# Mutating a helical minibinder against a DjlA N-terminal domain-containing protein

Target, a co-chaperone DjlA N-terminal domain-containing protein from Flavobacteriia: METNHLMWSKNEFQTYLLLYCASADLSQGAEELHFIKEHVEKSDFRTIHRVFNNDTDYQSLKRVQEYVKHHNLSEPELTDTFKEVKTLFKIDGEYDSMEKHLLKMLKSILA

Starting binder, 69 residues: MTVAEEAAEIAEDIIKIKKEQGSLSKRQIKLVDRFYVQLKFLVEKSELSEEDKELILESIEKLKEILNN

The site was mostly helical. Binder helix 1 lay against target M98, H101, K104, M105 and S108. Helix 2 ran from an acidic patch around target D25 and E99, past L102, to Y58, L61 and I109.

Every structure and binding outcome here was computed, and none was measured. Each mutant was built on the best design so far, called the parent sequence, and compared with it. Mutations always refer to the binder.

## 1. K26L and R27Y

In helix 2, K26 grazed target L26, while R27 formed salt bridges with target D25, E94, D96 and E99. Once both mutations were made, the binder was predicted to grip about as tightly as the parent sequence, which was retained.

The new leucine made no lasting contact. Y27 packed against target A24, D25 and E99 and hydrogen-bonded to E99, perhaps offsetting the lost salt bridges.

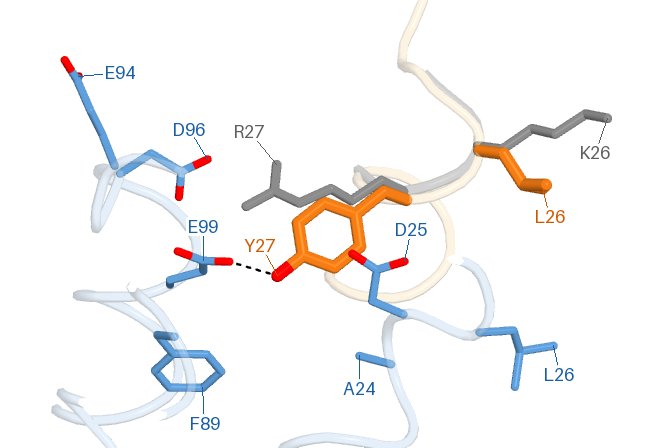
R27Y and K26L near target D25, L26 and E99, with old side chains gray, new ones orange and target residues blue. In every panel, a dashed line is a polar contact in that particular model; the discussion ignores those that don't recur across predictions.

## 2. D33N and Q38L

Midway along helix 2, D33 sat near the like-charged target D57, and Q38 rested on target M105 and I109. The mutant's predicted association was on par with that of the parent sequence, and it was not kept.

N33 had no persistent partner, and L38 lay against target L61 and I109. Removing a possible repulsion and adding a nonpolar side chain brought no evident net benefit.

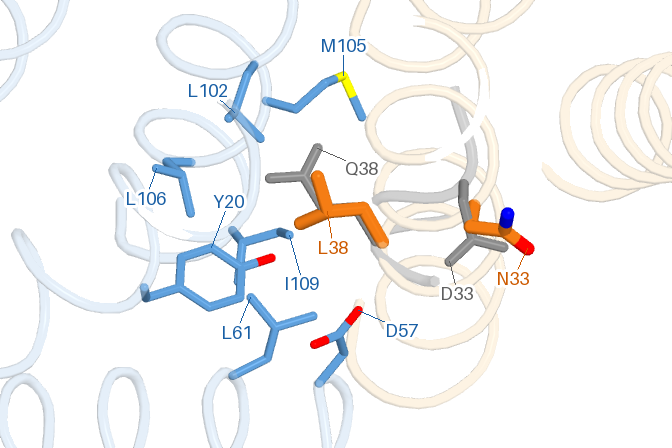
Q38L and D33N near target D57, L61, M105 and I109.

## 3. D13E and Q38Y

D13, in helix 1, packed against and hydrogen-bonded to target H101; Q38 touched target M105 and I109. As a result of these mutations, much predicted affinity was lost, and both were discarded.

E13 kept its contacts and added a hydrogen bond to target S97. Y38 likewise added one to the target M105 backbone, while binder V3 lost M105. The contacts explained little, though tyrosine may have been too bulky where glutamine and leucine fitted.

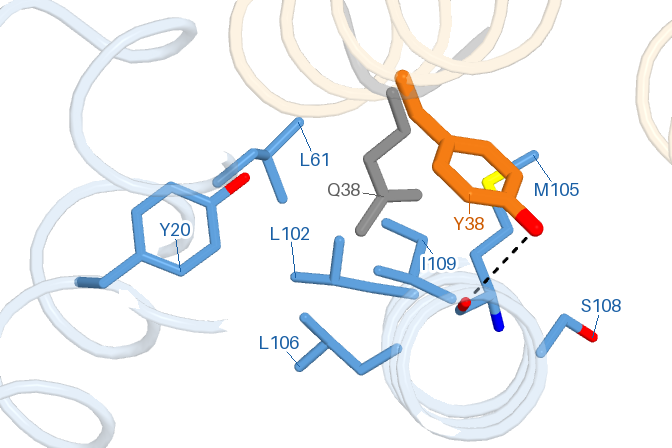
Q38Y near target L61, M105 and I109.

## 4. V37Y and F41W

In helix 2, V37 touched target D57 and Y58, and F41 nestled among target Y58, L61, K62, Q65 and I109. In the prediction, this mutant looked like a large step backward and was dropped.

Y37 lost target Y58, and W41 lost target K62. Enlarging two side chains a helical turn apart may have spoiled a close fit.

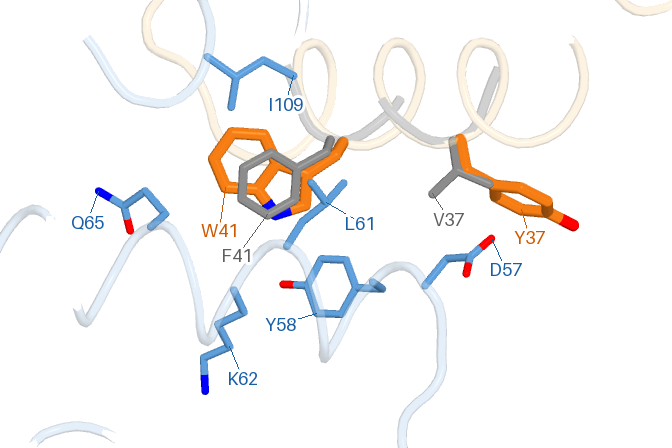
F41W and V37Y near target D57, Y58, L61 and K62.

## 5. R27Y and L39V

R27 paired with the target's acidic patch, and L39, further along helix 2, leaned on target M105. Predicted binding was a tie with the parent sequence, which stayed in place.

Y27 again lay on target A24, D25 and E99, hydrogen-bonding to E99. The shorter V39 no longer reached the target consistently. Neither the salt bridges nor the L39 contact appeared essential.

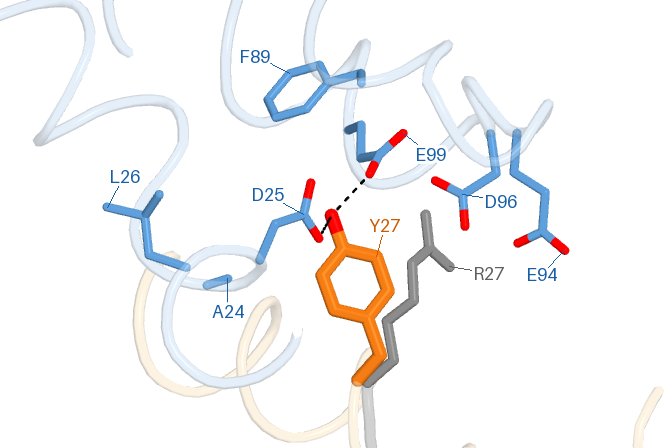
R27Y near target A24, D25, D96 and E99.

## 6. K30S and L39M

In helix 2, K30 rested on target L26 and L39 on target M105. With both mutations, the binder was predicted to grip more tightly, and it became the parent sequence.

S30 kept target L26 and hydrogen-bonded to the target A24 backbone, whereas M39 made no stable contact. A short hydroxyl side chain plausibly suited this close approach, but the contribution of each mutation was not isolated.

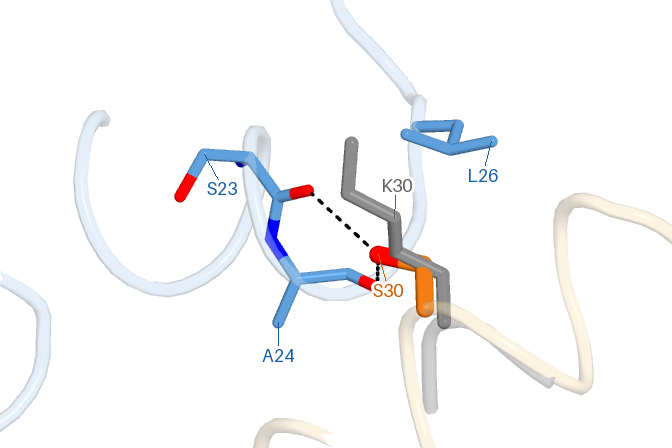
K30S near target S23, A24 and L26.

## 7. S30Y and L31N

S30 bonded to the target A24 backbone and touched target L26; neighboring L31 packed against target A24, D25 and M98. Predicted association was disfavored relative to the parent sequence, so neither mutation was kept.

Y30 spread over target S23, A24 and L26, bonding to the S23 backbone instead. N31 retained only target M98, which binder I17 lost. Polar asparagine was probably a poor substitute for leucine's packing, although the larger Y30 may also have interfered.

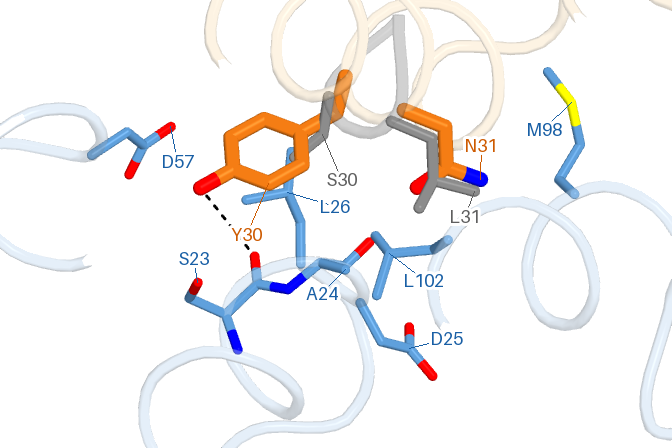
S30Y and L31N near target S23, A24, L26 and M98.

## 8. Q28G and S30Y

Early in helix 2, Q28 touched target M98, and S30 engaged target A24 and L26. The mutations caused a large loss of predicted affinity and were set aside.

G28 merely brushed target Y95. Y30 packed on target A24 and L26 without the backbone hydrogen bond, and binder E6 lost its bond to target S108. Glycine may also have destabilized the helix.

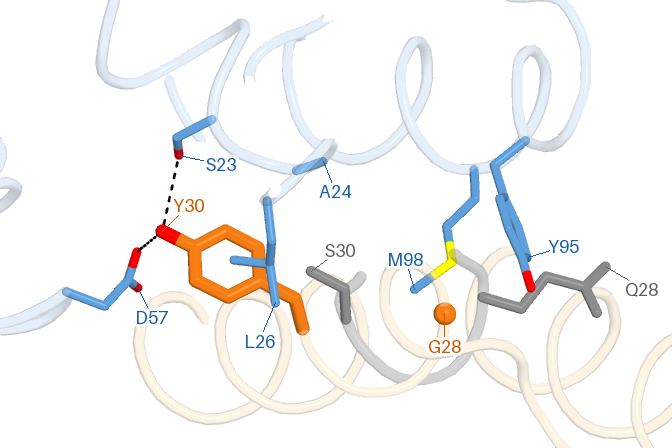
S30Y and Q28G near target A24, L26, Y95 and M98.

## 9. I10V and I14L

In helix 1, I10 contacted target H101 and M105, and I14 contacted target M98. Computed binding made this mutant look like a step backward, and the parent sequence stood.

L14 still reached target M98, but V10 lost target M105. Binder S30 also lost its backbone hydrogen bond, suggesting that even conservative changes could shift how both helices sat.

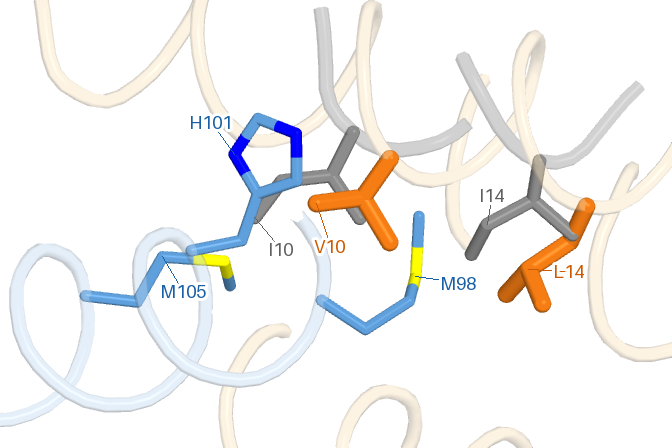
I10V and I14L near target M98, H101 and M105.

## 10. E6R and F41K

E6, in helix 1, packed against target K104 and hydrogen-bonded to target S108; F41 occupied the patch around target L61 and I109. In predicted binding, the parent sequence held a large advantage and was retained.

The mutant could not be placed reliably, so its contacts were unknown. Arginine near target K104 might have been repelled, and lysine would have brought charge into a largely nonpolar patch beside target K62.

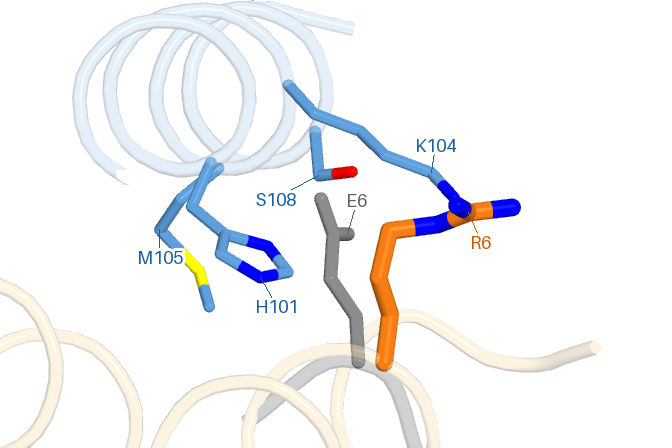
E6R near target K104 and S108, with the mutant laid onto the parent's pose.

## 11. M1F and F41H

M1, at the binder's N-terminus, grazed target K104, while F41 packed against target Y58, L61, K62, Q65 and I109. Once mutated, the binder was predicted to grip far more loosely and was not carried forward.

F1 gained packing on target K104, M105 and S108. H41 hydrogen-bonded to target Q65 but lost Y58 and K62. The smaller, more polar ring probably covered this patch less well, though F1 could also have disturbed helix 1.

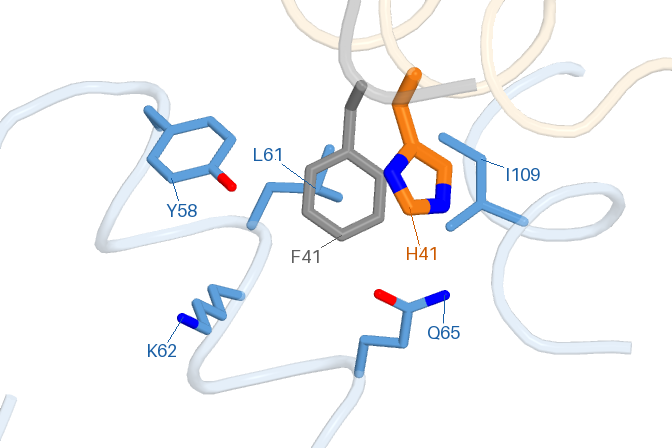
F41H near target Y58, L61, K62, Q65 and I109.

## 12. D13G and F41L

D13 hydrogen-bonded to target H101, and F41 spanned target Y58 to I109. For this mutant, predicted association was disfavored, leaving the parent sequence unchanged.

G13 lost its hold on the target. L41 kept its predecessor's partners except target Q65, and binder K45 lost target Y58. Leucine seemed to preserve much of phenylalanine's nonpolar fit, and the glycine may have accounted for some of the decline.

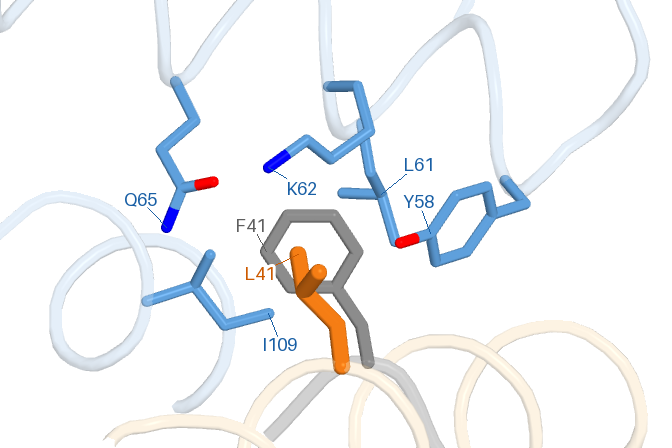
F41L near target Y58, L61, K62, Q65 and I109.

## 13. Q28R and R34E

Q28 touched target M98. R34, central in helix 2, formed a salt bridge with target D57, hydrogen-bonded to target S23 and the Y20 backbone, and packed against target Y20, A24, D57 and L102. Predicted affinity fell sharply with these mutations, and both were dropped.

No dependable binding arrangement emerged. Glutamate facing target D57 could have been repulsive, but Q28R might equally have been responsible.

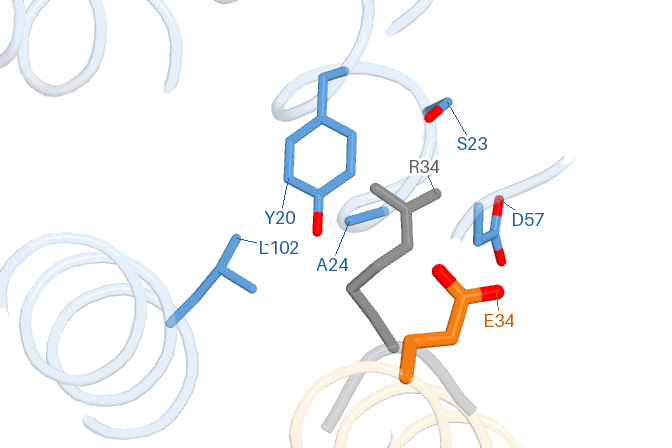
R34E near target Y20, S23 and D57, with the mutant laid onto the parent's pose.

## 14. E6L and R34A

E6 contacted target K104 and S108, and R34 held its polar network with target Y20, S23 and D57. This mutant looked like an improvement in predicted binding and became the parent sequence.

L6 packed against target K104 and M105. A34 only skimmed target Y20, A24 and L102, while binder Q38 gained a hydrogen bond to Y20. Leucine may have extended the nonpolar interface, and alanine may have relieved crowding or the cost of burying a charge. Their effects were not separated, but R34's network was evidently dispensable here.

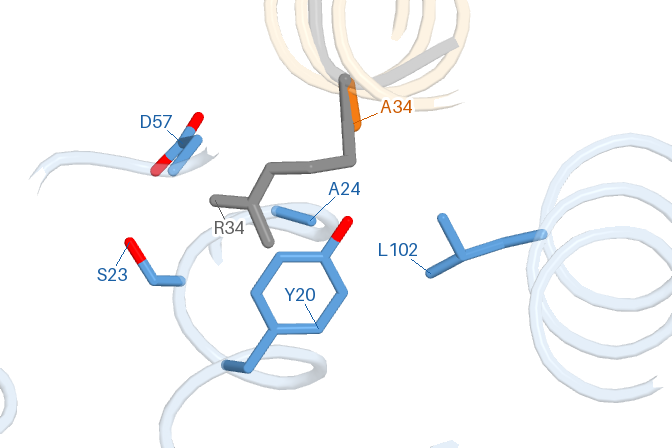
R34A near target Y20, S23, A24, D57 and L102.

## 15. Q28K and F35W

In helix 2, Q28 touched target M98, and F35 lay against target M98, H101 and L102. Predicted binding strongly favored the parent sequence, which was kept.

K28 added a salt bridge to target D96 while binder R27 lost its own. W35 kept the same partners, but binder V3 lost target S108 and I10 lost target M105. The larger ring may have nudged helix 1 away.

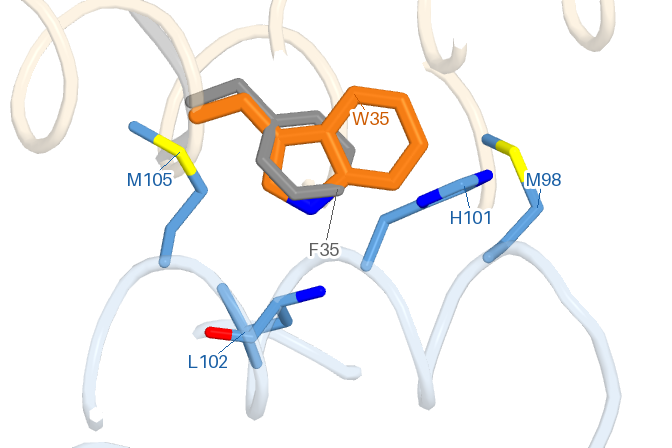
F35W near target M98, H101, L102 and M105.

## 16. L6Q and Q28F

L6 packed against target K104 and M105, and Q28 against target M98. With these mutations, the predicted grip was far looser, and the mutant was discarded.

The binder adopted a different pose, with Q6 making no lasting contact and F28 lying on target M98, L102 and M105. The new ring may have competed for that hydrophobic surface as the leucine's anchoring was lost.

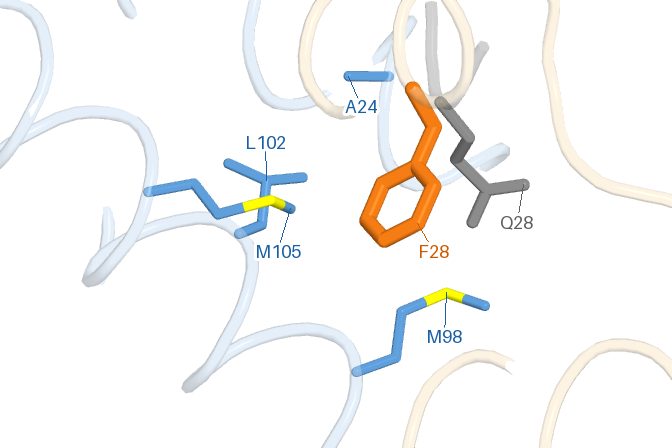
Q28F near target M98, L102 and M105, with the parent laid onto the new pose.

## What the predictions favored

The best design was mutant 14, carrying E6L, K30S, R34A and L39M. Its predicted binding was far better than the starting binder's, and its interface was modelled with confidence.

Final sequence: MTVAELAAEIAEDIIKIKKEQGSLSKRQISLVDAFYVQMKFLVEKSELSEEDKELILESIEKLKEILNN

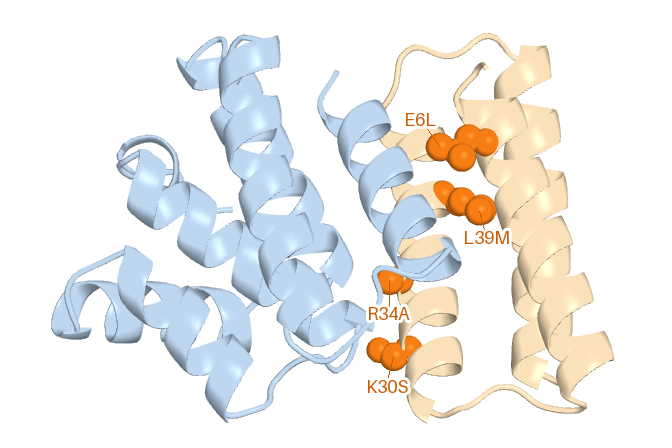
The whole final complex, with the target pale blue, the binder pale orange and side chains differing from the start as orange spheres.

Because mutations came in pairs, the preferences at single positions remained inferences. The predictions favored close nonpolar packing, with binder L6, I10, I14, I17, L31 and F35 covering the target surface from M98 to M105. Binder V37, F41 and L42 covered the region around target Y58, L61 and I109, and every mutant that replaced F41 fared worse.

Small side chains suited binder positions 30 and 34: serine to bond with the target A24 backbone, and alanine beside target Y20. The best design also kept binder D13 bonded to target H101, Q38 to target Y20, and Q28 against target M98. Positions 26, 27, 33 and 39 appeared more tolerant.

The predictions argued against larger aromatics at binder positions 28, 30, 35, 37, 38 and 41, glycine within the helices, and like charges facing target D57 or K104. Added hydrogen bonds and salt bridges were no reliable guide to better predicted binding.